# A nanobody against a bacterial HEAT repeat protein

The target, a HEAT repeat domain-containing protein from Bacillales (possibly a single domain): MALYGEEFDLIQDTLVKFSNSEDENIRGIAILCYGDLARIYGNIDKNLVLPIVSKGLKDKSSFVKGHSNSALDDIKFFVK

The starting nanobody: QVQLVESGGGLVQAGGSLRLSCAASGLDFDFYNIGWFRQAPGKEREFVAAILVDGDTDYADSVKGRFTISRDNSKNTQYLQMNSLKPEDTAVYYCAAAEISRDFTEEEIDYWGQGTQVTVSS

Predicted starting complex, target first:
Amino acid sequence: MALYGEEFDLIQDTLVKFSNSEDENIRGIAILCYGDLARIYGNIDKNLVLPIVSKGLKDKSSFVKGHSNSALDDIKFFVK
Amino acid sequence: QVQLVESGGGLVQAGGSLRLSCAASGLDFDFYNIGWFRQAPGKEREFVAAILVDGDTDYADSVKGRFTISRDNSKNTQYLQMNSLKPEDTAVYYCAAAEISRDFTEEEIDYWGQGTQVTVSS
């Protein structure tokens, strides 16, 4: 049984830790997932997520920067 | 249509305080680094303060310790608290917003307000 609101919040909170990983692959994928959540749900917690995406846009890793741009585009397109 | 509307300017005695506000319509401050520039008569427009989406702040050396920038994204509004005002602070103050993918530099500002006059008398 899926609890939509609780599951959505839990996923967003869990991704915070992964977005701070020292492993650039984990960090980048975590940020990309926020874009996926925006696409699937049409919503995210912008106060939580946009600072994370902003930091990723300035990341030393081109993989993380690329995924941060993708997440930002998805958020702008799908979140009202 | 994007609009940034400043308020709170006016005439004040040296040593006094003012609080500027800038309210946005047509854009969502959650996606923007925001701040203030000012232009005194006969001078080039200069950076005053910025507050980034992550809450980090930056200030021009001439205003550090006297000015405090803040934001309230739920109201789509930013504020500049100006204390210990000096005649040299006399200028038109402009609200500025740049999308988080851009640098917060005059050349990269996406939207400007119309400006509000601040006059500090000696």

The site lay on the target's helices, where Leu50, Pro51, Leu57, Leu72 and Ile75 offered nonpolar surface among Asn47, Ser54, Asn69 and lysines 46, 55, 58 and 76. The starting nanobody met it with all three binding loops, CDR1 to CDR3. Residues are numbered sequentially along each chain rather than by an antibody scheme, and every swap was in the nanobody. All structures and binding outcomes here were computed, not measured.

## 1. Asp30Leu, Leu52Asp and Thr105Val

With these three swaps, binding would probably be greatly improved. In CDR1, Leu30 gave up the aspartate's salt bridge to target Lys46 but packed against both that lysine and Asn47. In CDR2, Asp52 formed a salt bridge with target Lys58, which the leucine had only grazed, and the nanobody's Asp54 and Asp56 joined it. Position 105 in CDR3 made no lasting contact either way. No single swap could be credited, and all three were carried forward.

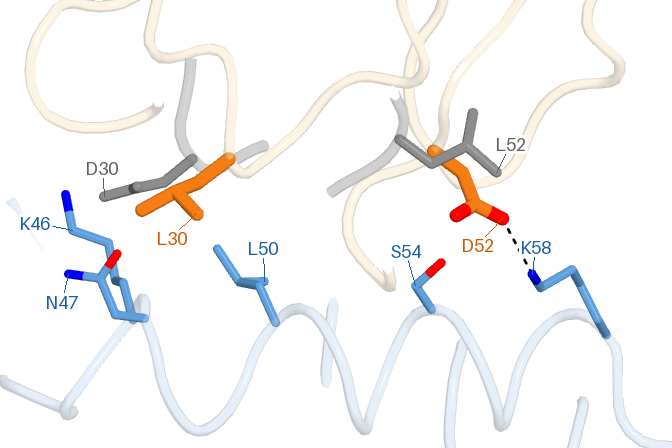
Asp30Leu and Leu52Asp near target Lys46, Asn47 and Lys58, with old side chains gray, new ones orange and target residues blue. Here and below, any dashes link polar atoms that lie close in one sampled model; the text counts only contacts that most of the models share.

## 2. Val53Leu

After Val53Leu, modelled binding fell below that of the best design so far. This CDR2 valine had rested on target Pro51, and leucine also reached Leu50 and Ser54, but the nanobody's Asp54 lost its hold on the proline. The longer side chain may have crowded its neighbour. Valine stayed.

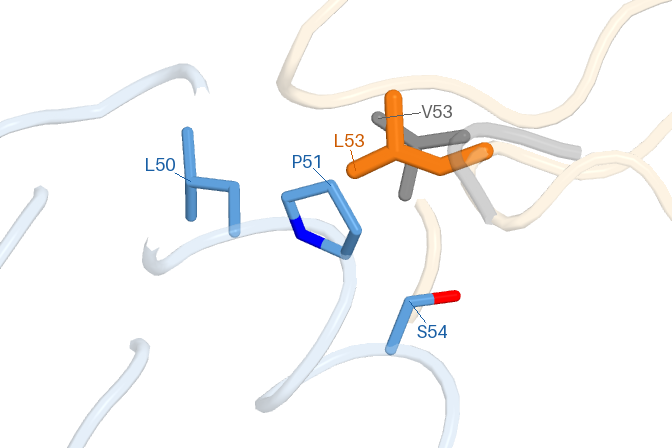
Val53Leu beside target Leu50, Pro51 and Ser54.

## 3. Glu99Asp

The predicted outlook for Glu99Asp was positive. This CDR3 position kept its salt bridge to target Lys76, while the nanobody's Asp54 gained a hydrogen bond to target Ser54. An acid shorter by one carbon perhaps let the loops settle more favorably. This mutant became the best design so far.

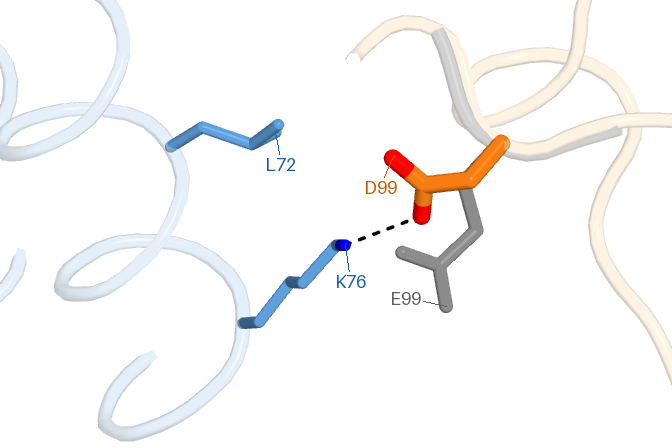
Glu99Asp with target Leu72 and Lys76.

## 4. Ile100Phe

Ile100Phe read as a probable loss in affinity. In CDR3, isoleucine had packed against target Ser54, Leu57 and Leu72, and the ring added target Leu50 and Val53. However, the nanobody's Asp54 came away from target Ser54, suggesting that the extra bulk disturbed the fit. Isoleucine was retained.

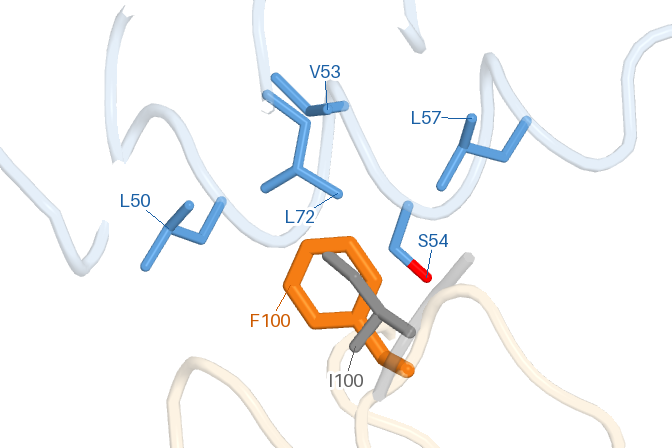
Ile100Phe among target Leu50, Val53, Ser54, Leu57 and Leu72.

## 5. Asp52Glu

Asp52Glu would probably leave binding about the same. Glutamate preserved the salt bridge to target Lys58 and added packing against it, while the nanobody's Asp54 lost touch with target Ser54 and Lys55. These changes may have cancelled out, and the swap was not kept.

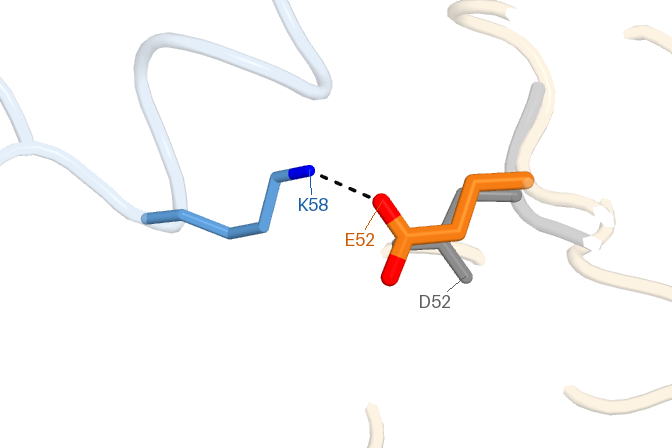
Asp52Glu beside target Lys58.

## 6. Asn33Asp, Asp52Gly and Ile100Val

In the model, these swaps moved binding neither up nor down. Position 33 in CDR1 still only brushed target Ser54, Gly52 gave up the bridge to target Lys58, and Val100 kept isoleucine's partners. The nanobody's Val53 gained packing on target Leu50 and Ser54, while its Asp54 traded earlier contacts with target Pro51 and Ser54 for a backbone hydrogen bond to that serine. The bridge from position 52 thus seemed dispensable in this combination. None of the swaps was adopted.

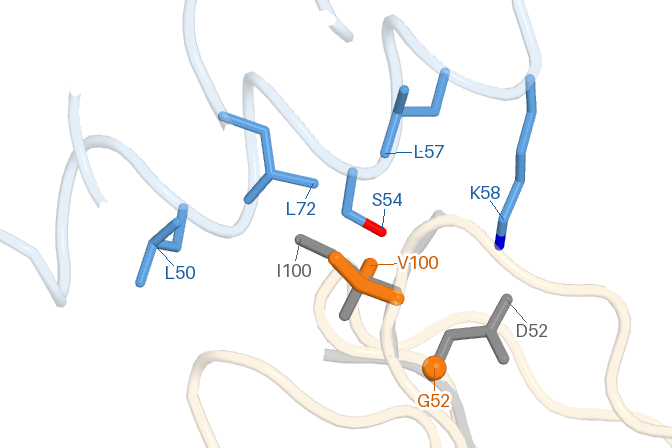
Ile100Val and Asp52Gly with target Leu50, Ser54, Leu57, Lys58 and Leu72.

## 7. Asp52Arg, Val53Phe and Asp56Tyr

The computed outlook for this trio was strongly negative. Arg52 and Tyr56 made no stable contacts where two acids had paired with target Lys58, although the nanobody's Asp103 now reached that lysine. Phe53 spread over target Leu50, Pro51 and Ser54. In CDR1, Asp28 lost its bridge to target Lys46, and Phe31 lost target Lys46 and Leu72. Altered charge and added bulk could both have contributed, and the mutant was dropped.

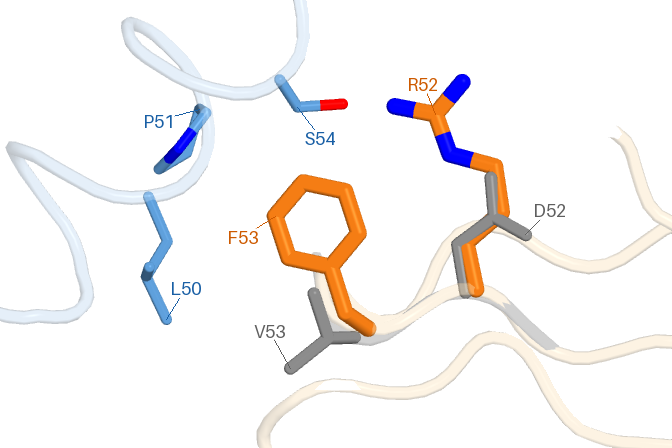
Val53Phe and Asp52Arg near target Leu50, Pro51 and Ser54, with the old binder laid onto the new pose.

## 8. Asp54Trp, Asp56Glu and Ile100Val

Together these swaps pointed to a large loss in predicted affinity. The mutant could not be placed reliably, so its contacts were unknown. The nanobody's Asp54 had touched target Pro51 and Lys55, hydrogen-bonded to Ser54 and paired with Lys58. Replacing it with a bulky, uncharged ring was a plausible cause, since the other swaps were conservative, but it was not tested alone. All three were discarded.

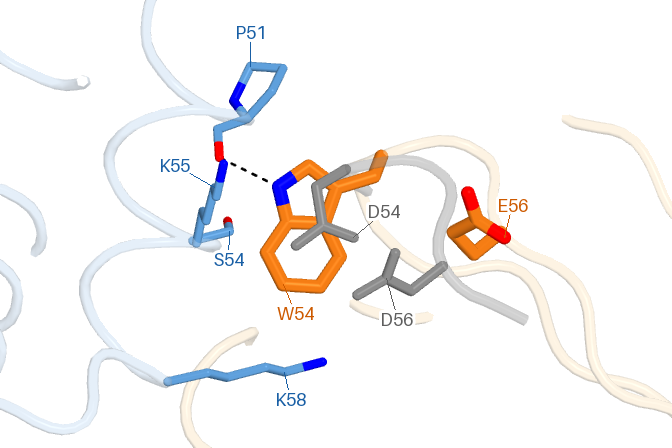
Asp54Trp and Asp56Glu with target Pro51, Ser54, Lys55 and Lys58.

## 9. Val53Asp

With Val53Asp, binding would probably be severely compromised. No dependable pose emerged. Valine had lain against target Pro51, near Leu50, where a carboxylate would presumably shed water without finding a partner. Despite the surrounding lysines, the site did not appear to welcome an acid everywhere. Valine stayed.

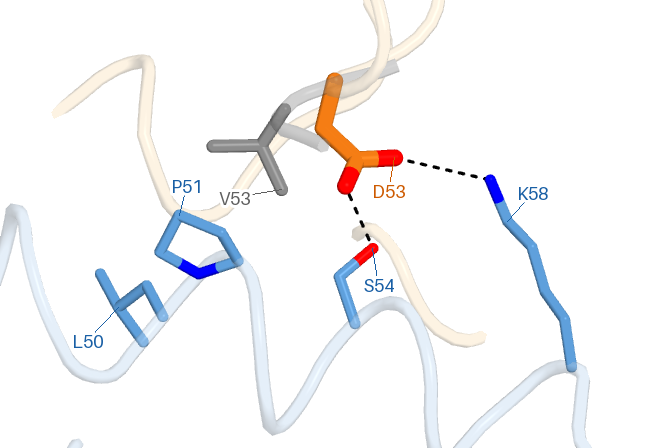
Val53Asp near target Leu50, Pro51, Ser54 and Lys58.

## 10. Ile34Met

Modelled binding moved upward after Ile34Met. Neither side chain at this CDR1 position made steady contact with the target, and the only interface change was that the nanobody's Ile100 stopped packing on target Ser54. The contacts did not explain the gain, though packing within the nanobody might have mattered. This mutant became the best design so far.

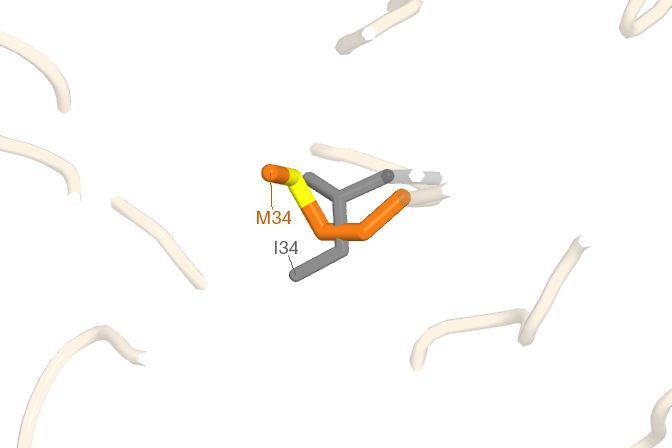
Ile34Met, with no target residue close enough to be drawn.

## 11. Asp28Gln

The predicted outlook for Asp28Gln was neutral. A hydrogen bond to target Lys46 replaced the salt bridge, suggesting that an uncharged polar partner sufficed at this CDR1 position. Aspartate was kept.

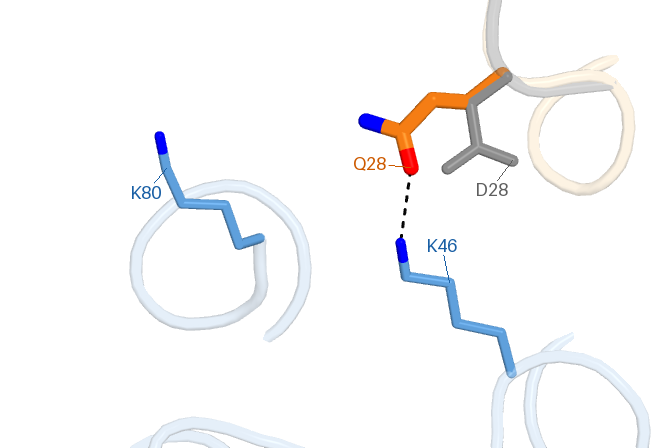
Asp28Gln with target Lys46 and Lys80.

## 12. Leu30Arg

Leu30Arg looked likely to cost affinity. Leucine had by then been packing against target Lys46, Asn47 and Leu50. Arginine kept the first two, lost Leu50 and brought a positive charge close to Lys46. Repulsion and poorer nonpolar packing probably both counted, and leucine stayed.

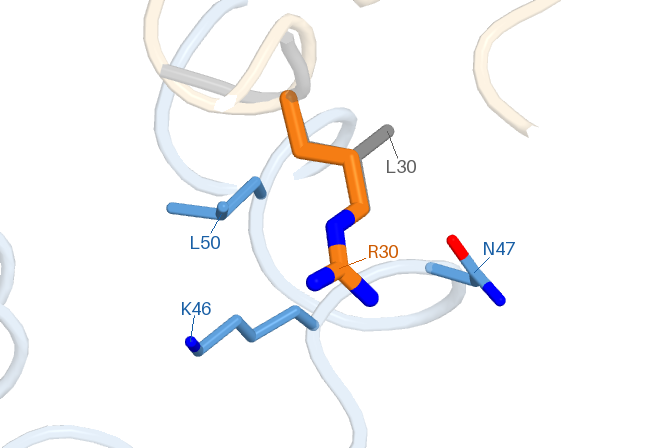
Leu30Arg beside target Lys46, Asn47 and Leu50.

## 13. Phe31Trp, Val53Tyr and Asp54Ser

With these swaps, binding would probably be far weaker. The model found no convincing pose. The nanobody's Phe31 had fitted among target Lys46, Leu50, Leu72, Ile75 and Lys76, while its Val53 had only skimmed the target. Both positions grew bulkier, and Ser54 in the nanobody lacked the charge to pair with target Lys58. The effects could not be separated, and the mutant was set aside.

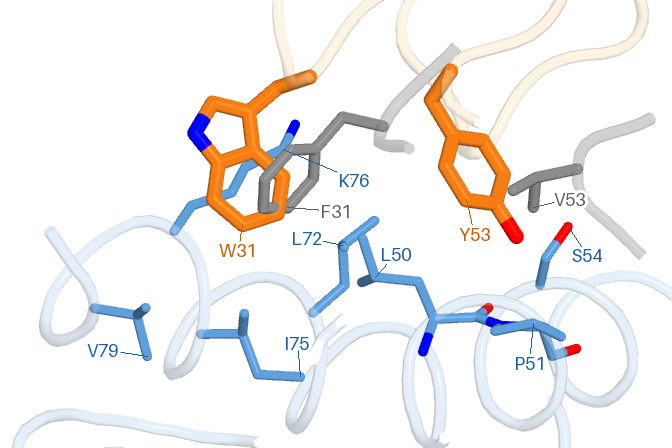
Phe31Trp and Val53Tyr with target Leu50, Pro51, Ser54, Leu72, Ile75 and Lys76.

## 14. Leu30Tyr

Computed binding moved downward after Leu30Tyr. Tyrosine packed against the same target residues, Lys46, Asn47 and Leu50, so the contacts offered no explanation. A flat ring may have fitted less well than leucine, which was retained.

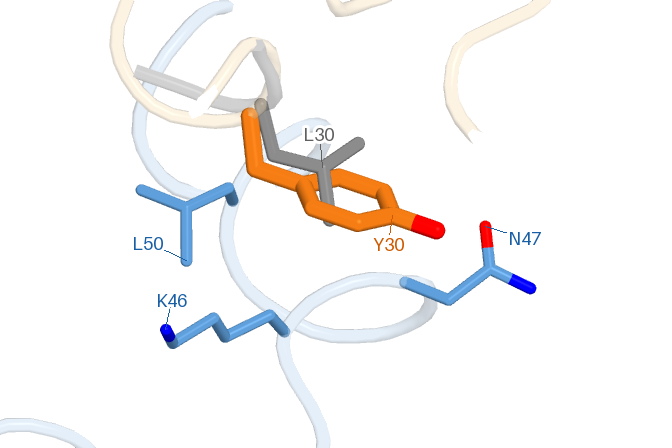
Leu30Tyr beside target Lys46, Asn47 and Leu50.

## 15. Leu30Ser, Asp52Leu and Asp99Glu

The predicted outlook for this combination was sharply negative. Ser30 exchanged leucine's packing for a hydrogen bond to target Asn47, Leu52 lost the bridge to target Lys58, and Glu99 still paired with target Lys76. The nanobody's Asp54 also let go of target Ser54 and Lys55. This mutant alone could not apportion the loss, and it was not carried forward.

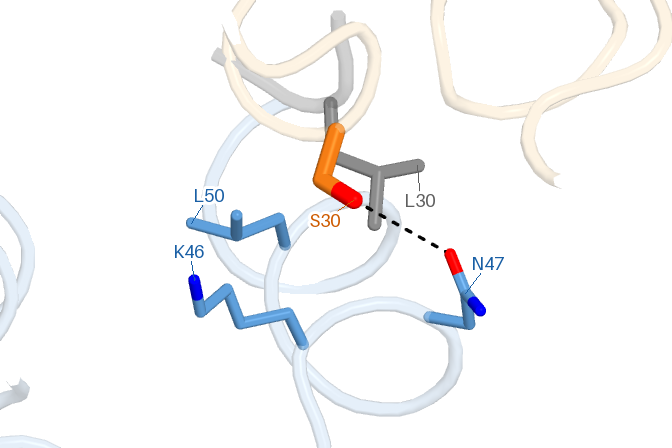
Leu30Ser, one of this mutant's swaps, near target Lys46, Asn47 and Leu50.

## 16. Leu30Ser

On its own, Leu30Ser read as a probable large loss in affinity. Serine scarcely reached target Lys46, Asn47 and Leu50, and the nanobody's Asp54 again lost target Ser54 and Lys55. This swap could therefore have accounted for much of the previous mutant's decline. Leucine's packing apparently helped seat the wider interface, and leucine stayed.

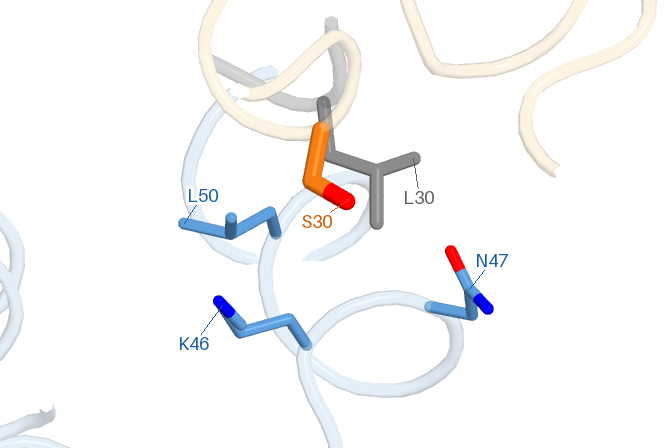
Leu30Ser with target Lys46, Asn47 and Leu50.

## The final design

The best design overall was mutant 10, which carried Asp30Leu, Ile34Met, Leu52Asp, Glu99Asp and Thr105Val. It had a confidently modelled interface and was predicted to bind far better than the starting nanobody.

Its sequence: QVQLVESGGGLVQAGGSLRLSCAASGLDFLFYNMGWFRQAPGKEREFVAAIDVDGDTDYADSVKGRFTISRDNSKNTQYLQMNSLKPEDTAVYYCAAADISRDFVEEEIDYWGQGTQVTVSS

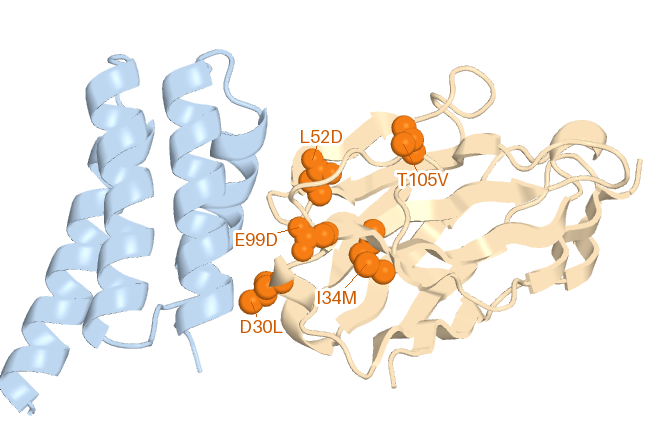
The whole final complex, with the target pale blue, the nanobody pale orange and side chains that differ from the start as orange spheres.

## What the target wants from a binder

The predictions favored closely fitted nonpolar side chains with acids around them. The nanobody's Leu30, Phe31 and Ile100 covered the target from Lys46 and Leu50 across to Leu57, Leu72 and Ile75. Leucine outperformed serine, arginine and tyrosine at position 30, isoleucine outperformed phenylalanine at 100, and position 53 did best with a small, nonpolar valine. Met34 helped without a direct contact.

Among the nanobody's acids, Asp52, Asp54 and Asp56 surrounded target Lys58, and aspartate was favored over glutamate at 99, opposite target Lys76. There was some latitude, since Glu52 and Gln28 were each tolerated. Phe31, Asp54 and Asp56 were changed only in combinations, all of which fared badly, so their individual importance remained uncertain.

The predictions argued against positive charge beside target Lys46, an acid against target Pro51, a very small side chain at nanobody position 30, and extra bulk at 53 or 100, even when it touched more of the target.